# Mutating a minibinder against a DUF3800 domain-containing protein

The target is a DUF3800 domain-containing protein from Bacteria candidate phyla, possibly a single domain of it. Its site spans strands and neighbouring helices, mixing charged and hydrophobic side chains.

Target sequence: MIKLYCYVDETGQDTAGELFLVAVVLKEAHEVDFLEKRLEEIEAETGKKQLKWKKASNKIKKSYLKEISQLKELKQTVYYSIYRSSKEYSKLTSLTIAKTVLSKGLDDYSVHIIIDGLNNKEREIVRSELKTLRIKYGKIRGMRDQQSVFLRLADAMAGFLRDIAEEKLYTSEFVISFKNSEILVEN

Starting 65-residue minibinder: MTREEMAEELKKLFEKEGYDSDTYDALWAAAIIKDPSAYPETPDEIIAVFSDEDLEAYYRQYVGK

Here is the predicted structure of the unmutated complex.
Amino acid sequence: MIKLYCYVDETGQDTAGELFLVAVVLKEAHEVDFLEKRLEEIEAETGKKQLKWKKASNKIKKSYLKEISQLKELKQTVYYSIYRSSKEYSKLTSLTIAKTVLSKGLDDYSVHIIIDGLNNKEREIVRSELKTLRIKYGKIRGMRDQQSVFLRLADAMAGFLRDIAEEKLYTSEFVISFKNSEILVEN
Amino acid sequence: MTREEMAEELKKLFEKEGYDSDTYDALWAAAIIKDPSAYPETPDEIIAVFSDEDLEAYYRQYVGK
């Protein structure tokens, strides 16, 4: 049985349905110890620490993105979907998780799903949607991003992708490096 | 109180409150934070992640005083 984690972050609720983006960090349980240590080192080295992406300066964003783009173990790790004209956020998040997990083509797996800031009502929606989509989840739970470097990675990647969609100037220098790294996978 | 006794009392609490309770989810989250590669799913697996010191602290917080 393959043991999976999904760490999920969302952005764009403030646009009232014009843009909603879901980022899913997918890793096998045996990969997480090395990545946790390495990601925390990157946060410390770049000065990002535990800042939300929107609170980080462009200098910090650029430094973090440079280090992330060079981390080979993140290849095909961050899956994302962009949605427009819908405010059914929990259903869209569930669809993104399902697309991510199903894209691996696994038959015998279990996935623990950790979503930034998930409340109990949203959790019940996600549970129901993933059950309908036949996803073999173990646990579904909210956490704060202070509790997991992988939630902070999801926040950073969702924020970066949103900055790209909003055509922020600093993002242009990272297009080629992130394309080559294959870290970001659009669902 | 032994580690085994504290573990049994915590498991009784999980059973009583249900495995969708805030207590169970909080201790599952604590286990995931301490050792995500252990991939804990069951009460025994969650408790196995905790040091004796941490287990006693959780026991005092949720079961005892």

All structures and binding effects are computed predictions rather than experimental measurements. Each variant is built on the template, meaning the best design so far.

## 1. p.Ser37Leu

Binder loop residue Ser37 hydrogen-bonds to target Asp33. Introduced into the template, p.Ser37Leu produces a large loss in predicted binding. Leucine rests against target His30, which apparently cannot make up for the lost hydrogen bond. Serine stays.

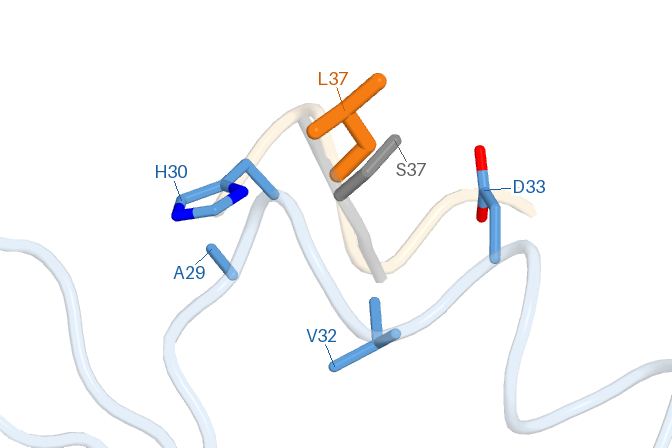
The p.Ser37Leu mutation, old side chain gray and new orange, beside target His30 and Asp33 in blue. Only one of the repeated predictions is pictured each time, with dashes for its possible hydrogen bonds; a bond that most other predictions lack is treated as absent in the text.

## 2. p.Tyr39Phe

Binder loop residue Tyr39 lies against target Lys3, Leu4, Tyr5, Ala29, Ser110 and His112, hydrogen-bonding to Ser110 and nearby strand backbone. The predicted verdict on p.Tyr39Phe: a gain. Phenylalanine keeps the packing without those bonds, suggesting that burying the hydroxyl costs more than its bonds repay. This variant becomes the template.

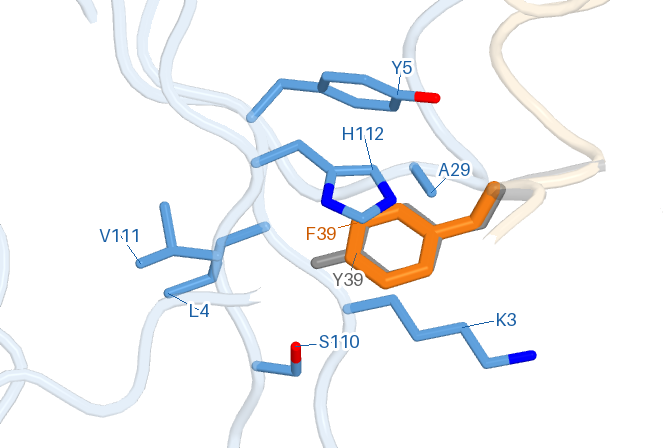
The p.Tyr39Phe mutation among target Lys3, Tyr5, Ser110 and His112.

## 3. p.Ile32Val

Ile32, in binder helix 2, touches target Met143. Modelled binding by the p.Ile32Val variant surpasses that of the template. Valine contacts both Tyr5 and Met143 of the target, and binder Trp28 gains contact with target Ile114. The shorter side chain may let the helix settle more snugly. The mutation is kept.

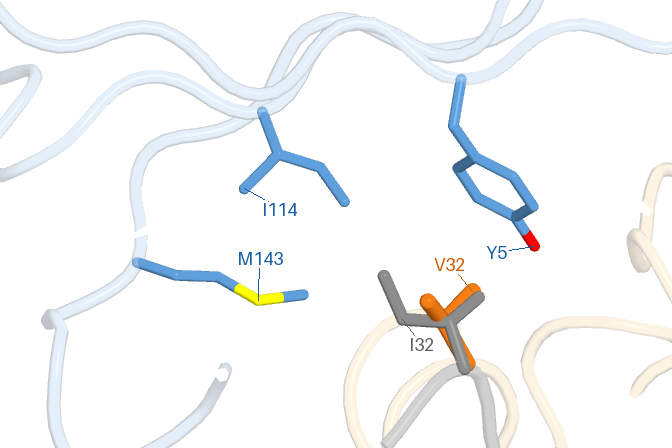
The p.Ile32Val mutation with target Tyr5, Ile114 and Met143.

## 4. p.Asp25Asn

Asp25, in binder helix 2, forms salt bridges with target Arg123 and Lys139, and meets Arg141 through packing and a backbone hydrogen bond. In the template, p.Asp25Asn produces no net change in predicted binding.

The binder shifts, with asparagine bonding to the backbone of target Gly142 and touching Met143. Binder Asp22 picks up target Arg144 and Gln147, plausibly offsetting the lost salt bridges and some lost helix packing. The template is unchanged.

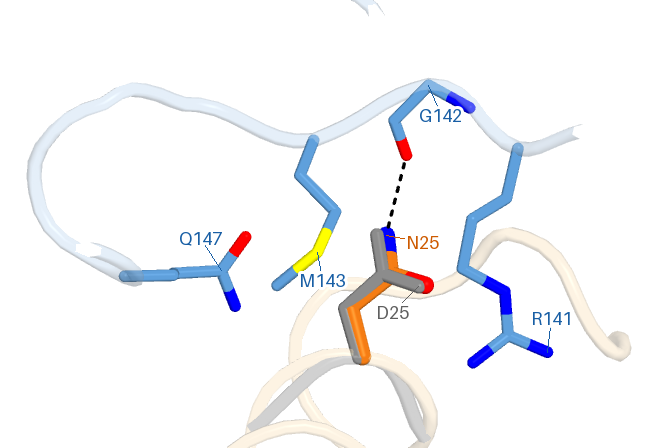
The p.Asp25Asn mutation near target Gly142 and Met143, with the old binder overlaid on the new pose.

## 5. p.Ser37Glu

Binder Ser37 still hydrogen-bonds to target Asp33. The computed verdict on p.Ser37Glu: a loss. Glutamate lies against target His30 and Asp33, probably replacing a favorable bond with repulsion between carboxylates. The variant is set aside.

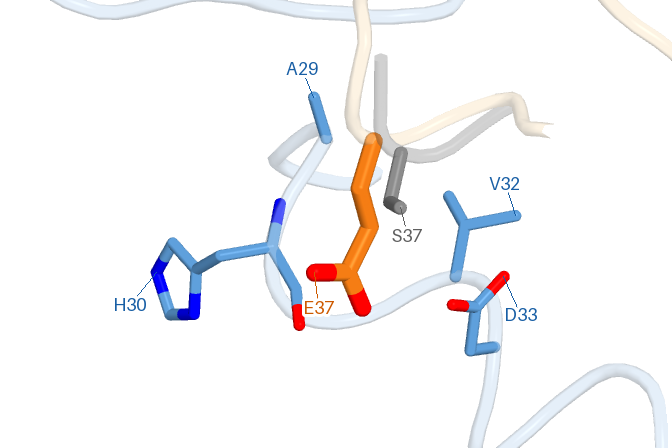
The p.Ser37Glu mutation beside target His30 and Asp33.

## 6. p.Trp28Lys

Trp28, in binder helix 2, covers target His112, Ile114, Lys139 and Arg141. Predicted binding by the p.Trp28Lys variant trails far behind the template's. No reliable bound arrangement emerges. Lysine likely suffers both from lacking the broad ring and from bringing positive charge to a basic patch. Tryptophan stays.

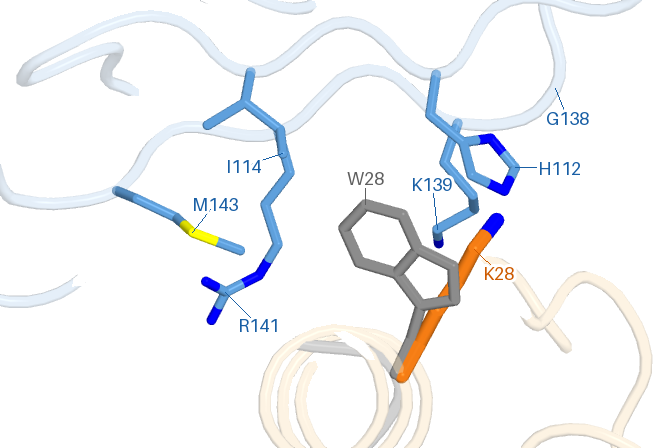
The p.Trp28Lys variant overlaid on the earlier pose, near target His112, Ile114, Lys139 and Arg141.

## 7. p.Asp25Phe

Binder Asp25 pairs with target Arg123 and Lys139 and bonds to Arg141. Introduced into the template, p.Asp25Phe produces a large loss in modelled binding. The ring leans on target Lys139 and Arg141, while binder Ala29 loses contact with that arginine. Unlike asparagine, phenylalanine forms no replacement polar bonds itself, which may explain the difference. It is discarded.

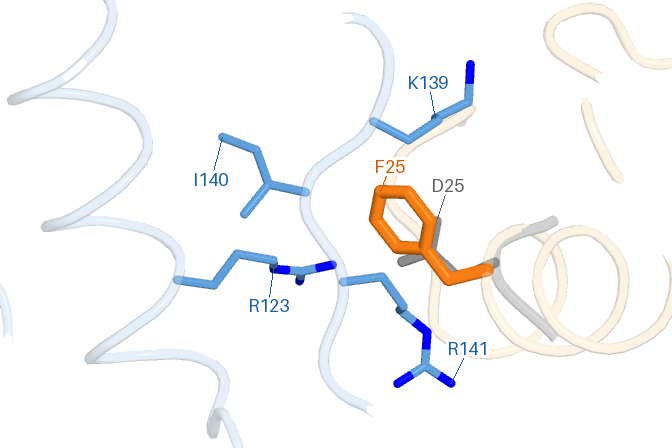
The p.Asp25Phe mutation with target Arg123, Lys139 and Arg141.

## 8. p.Asp35Val

Binder loop residue Asp35 sits near the like charge of target Asp33. The predicted verdict on p.Asp35Val: neutral. Valine makes no persistent target contact, and the repulsion it removes is presumably weak. The template stands.

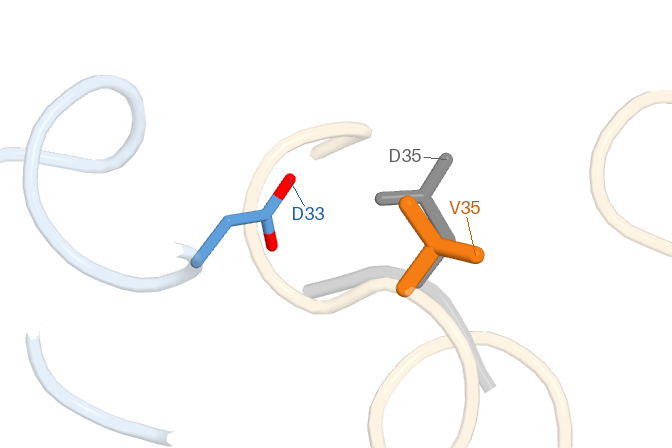
The p.Asp35Val mutation near target Asp33.

## 9. p.Ala26Lys, p.Trp28Phe and p.Phe39Leu

In the binder, Ala26 grazes target Arg141, Trp28 covers the patch around target Ile114, and Phe39 nestles by target Tyr5 and His112. Computed binding by this variant falls far below the template's, with no dependable placement on the target. Shrinking both aromatic residues is a plausible cause, though the added lysine could contribute. None is kept.

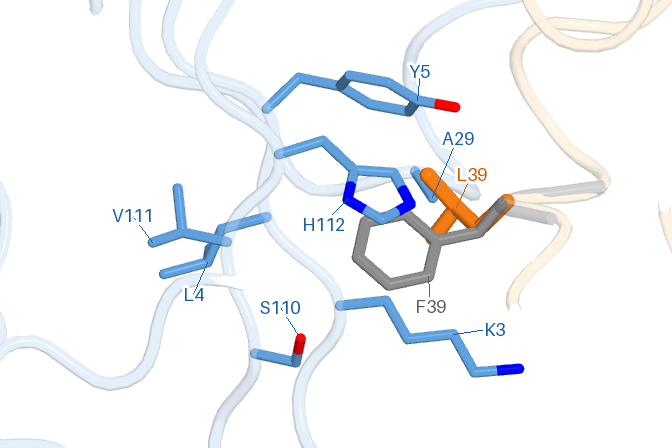
The p.Phe39Leu mutation overlaid on the earlier pose, among target Lys3, Tyr5 and His112.

## 10. p.Ala29Val, p.Val32Glu and p.Phe39Tyr

Binder Ala29 touches target Arg141, binder Val32 meets target Tyr5 and Met143, and binder Phe39 adjoins target His112. Together, the mutations produce a large loss in predicted binding and leave the pose uncertain. Tyrosine undoes an earlier gain and glutamate may bury a charge, but the individual effects cannot be separated. The template is retained.

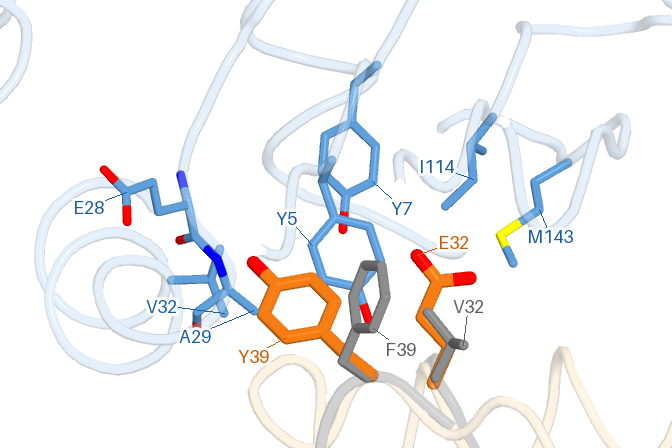
The p.Phe39Tyr and p.Val32Glu mutations overlaid on the earlier pose, near target Tyr5, Ile114 and Met143.

## 11. p.Asp25Asn, p.Ser37Glu and p.Ile46Val

Binder Asp25 pairs with target Arg123 and Lys139, and binder Ser37 bonds to target Asp33. Ile46, in binder helix 3, has no lasting target contact. The predicted verdict on the combination: a gain.

The binder repositions. Its Asn25 hydrogen-bonds to target Arg141 and the Gly142 backbone, while its Glu37 makes backbone-mediated bonds with target Lys3 and His30. Binder Asp22 engages target Arg144 and Gln147, and binder Val46 stays off the interface.

Alone, p.Asp25Asn is neutral and p.Ser37Glu unfavorable, so the shifted pose may give glutamate better partners, although a role for p.Ile46Val cannot be excluded. All three enter the template.

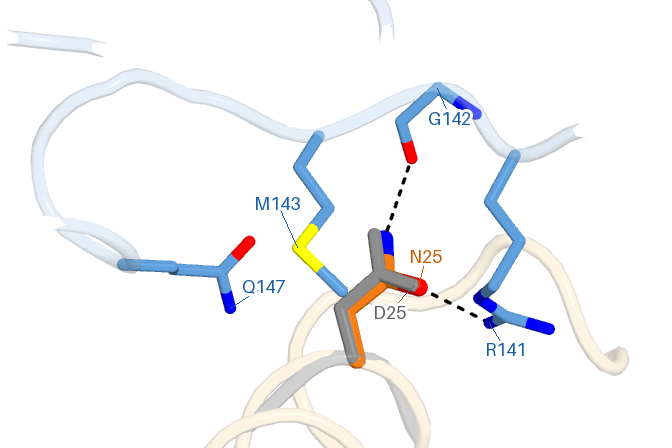
The p.Asp25Asn mutation near target Arg141, Gly142 and Met143, with the old binder overlaid on the new pose.

## 12. p.Asp22Ser, p.Pro36Gly and p.Phe39Ile

Binder Asp22 pairs with target Arg144, binder Pro36 rests on target Ala29 and Val32, and binder Phe39 lies across the target's strands. Predicted binding by this variant trails the template's by a wide margin, and no convincing complex forms. A lost salt bridge, a looser loop and a missing ring could each contribute. None is adopted.

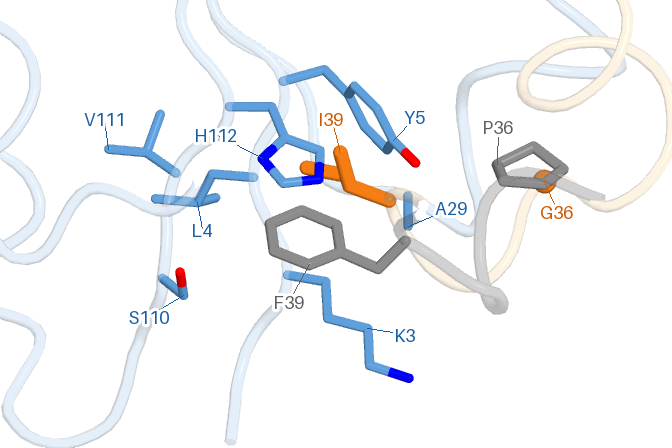
The p.Phe39Ile and p.Pro36Gly mutations overlaid on the earlier pose, near target Tyr5, Ala29 and His112.

## 13. p.Ile33Asp

Ile33, in binder helix 2, now touches target Glu36. Introduced into the template, p.Ile33Asp produces a large loss in computed binding. Aspartate sits against that glutamate, and the likely repulsion seems to disturb the adjoining loop: binder Pro36 loses target Ala29, and binder Glu37 loses its bond to target His30. Isoleucine stays.

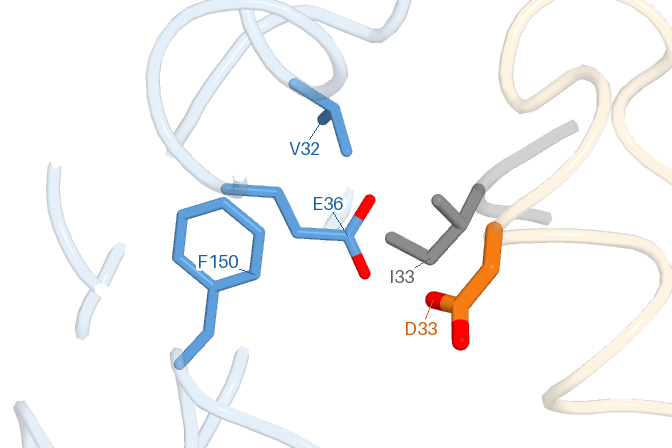
The p.Ile33Asp mutation with target Val32, Glu36 and Phe150.

## 14. p.Pro36Leu

Binder loop residue Pro36 contacts target Ala29 and Val32 and makes a backbone hydrogen bond to Tyr5. The modelled verdict on p.Pro36Leu: a large loss. Leucine keeps that bond and reaches target Phe150, but the binder moves and its Asp22 lets go of target Arg144 and Gln147. Proline's compact, rigid ring probably suits this spot better, and it remains.

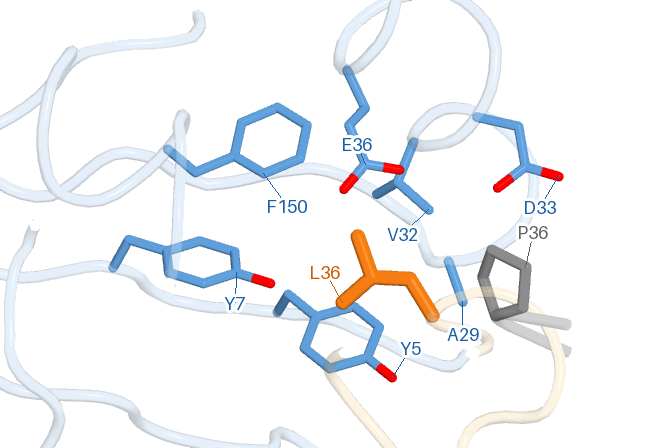
The p.Pro36Leu mutation among target Tyr5, Val32 and Phe150.

## 15. p.Asp22Thr, p.Asn25Trp and p.Pro36Trp

In the binder, Asp22 bonds to target Arg144 and Gln147, Asn25 to target Arg141 and Gly142, and Pro36 to target Tyr5. Expected binding by this variant is far weaker than the template's, with no trustworthy pose. The bulky tryptophans may crowd the interface, but no single mutation can be blamed. All are dropped.

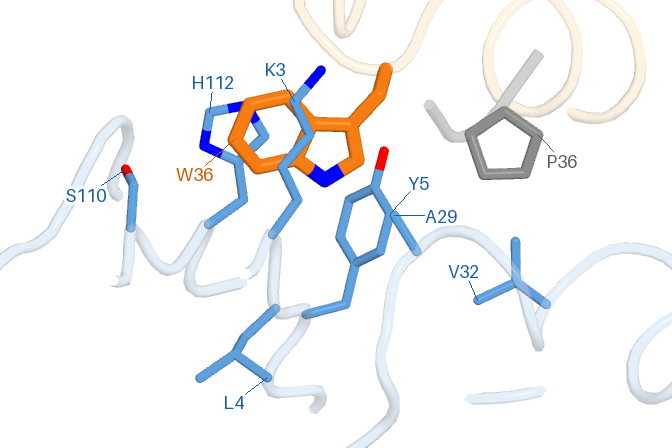
The p.Pro36Trp mutation near target Tyr5, Ala29 and Val32.

## 16. p.Asp54Glu, p.Gln61Glu and p.Gly64Leu

Asp54 and Gln61 in binder helix 4, and Gly64 in the loop beyond, lack stable target contacts. Together, the mutations produce no net change in predicted binding. The replacements also stay off the interface, which likely explains the result, although binder Pro36 adds packing against target Tyr5. The template is unchanged.

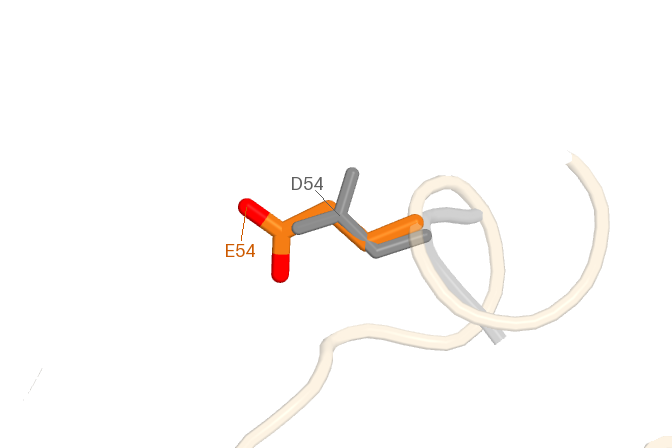
The p.Asp54Glu mutation, with no target residue close enough to draw.

## 17. p.Pro36Val

Binder Pro36 sits against target Ala29 and Val32, with a backbone bond to Tyr5. The predicted verdict on p.Pro36Val: a large loss. The binder cannot be placed with confidence. Since valine is close to proline in size, backbone restraint or ring shape may matter more than bulk alone. Proline stays.

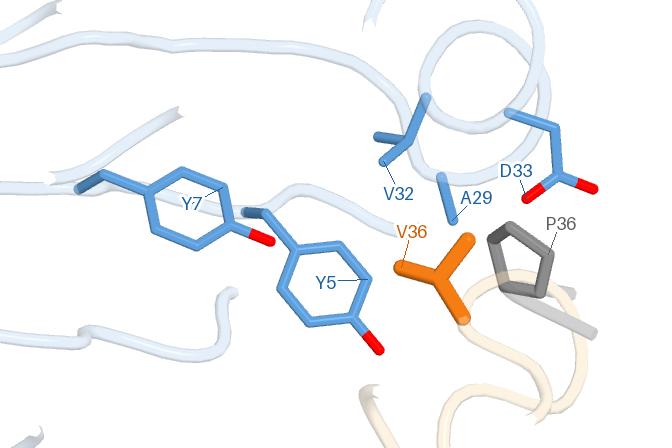
The p.Pro36Val mutation beside target Tyr5, Ala29 and Val32.

## 18. p.Asp22Trp

Asp22, in binder helix 2, has a salt bridge to target Arg144 and a backbone hydrogen bond to Gln147. Modelled binding by the p.Asp22Trp variant resembles that of the template. Tryptophan retains the backbone bond and spreads over target Arg144, Gln146 and Gln147, apparently an even trade of charge pairing for packing. It is not carried forward.

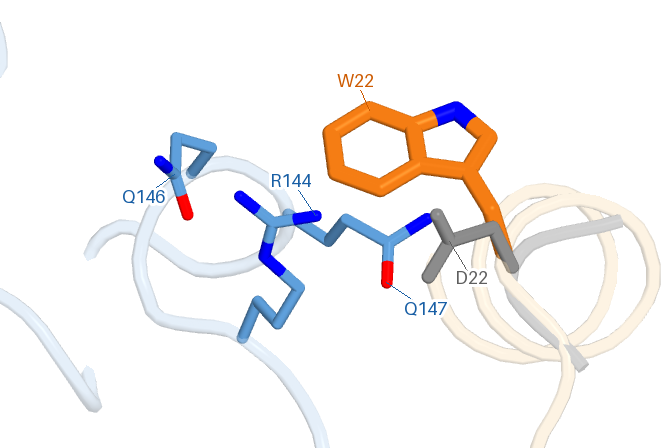
The p.Asp22Trp mutation with target Arg144, Gln146 and Gln147.

## What this target wants from a binder

The best design is variant 11, carrying p.Asp25Asn, p.Ile32Val, p.Ser37Glu, p.Tyr39Phe and p.Ile46Val. Its predicted binding is far better than the starting design's, and its interface is modelled with confidence.

Final sequence: MTREEMAEELKKLFEKEGYDSDTYNALWAAAVIKDPEAFPETPDEVIAVFSDEDLEAYYRQYVGK

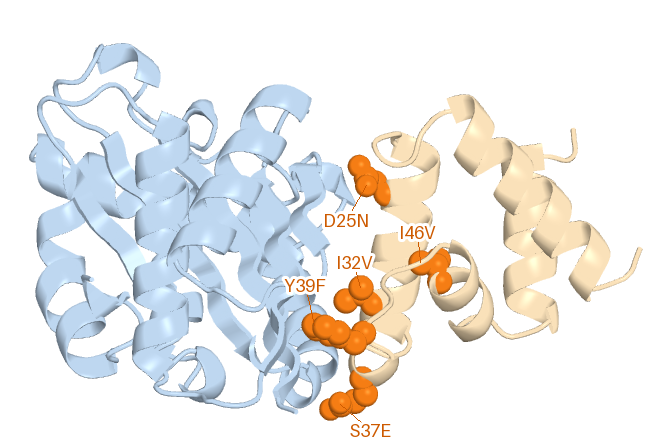
The final complex, target pale blue and binder pale orange, with side chains that differ from the start as orange spheres.

The predictions favor an interface carried by binder helix 2 and the following loop. On the binder, they favor tryptophan at 28 over target His112, Ile114, Arg141 and Met143, and phenylalanine rather than tyrosine at 39. They also favor compact valine at 32, rigid proline at 36, and nonpolar isoleucine over aspartate at 33.

Binder position 25 suits a small polar side chain. Position 37 prefers serine in the original pose, with glutamate favored only alongside binder Asn25 and Val46. Position 22 accepts either a salt bridge or aromatic packing, while the changes tried at 35 and near the C-terminus make little difference.

The predictions argue against lysine at binder position 28, an acid at 33 facing target Glu36, a bulky ring at 25, leucine at 37, and replacing the proline at 36.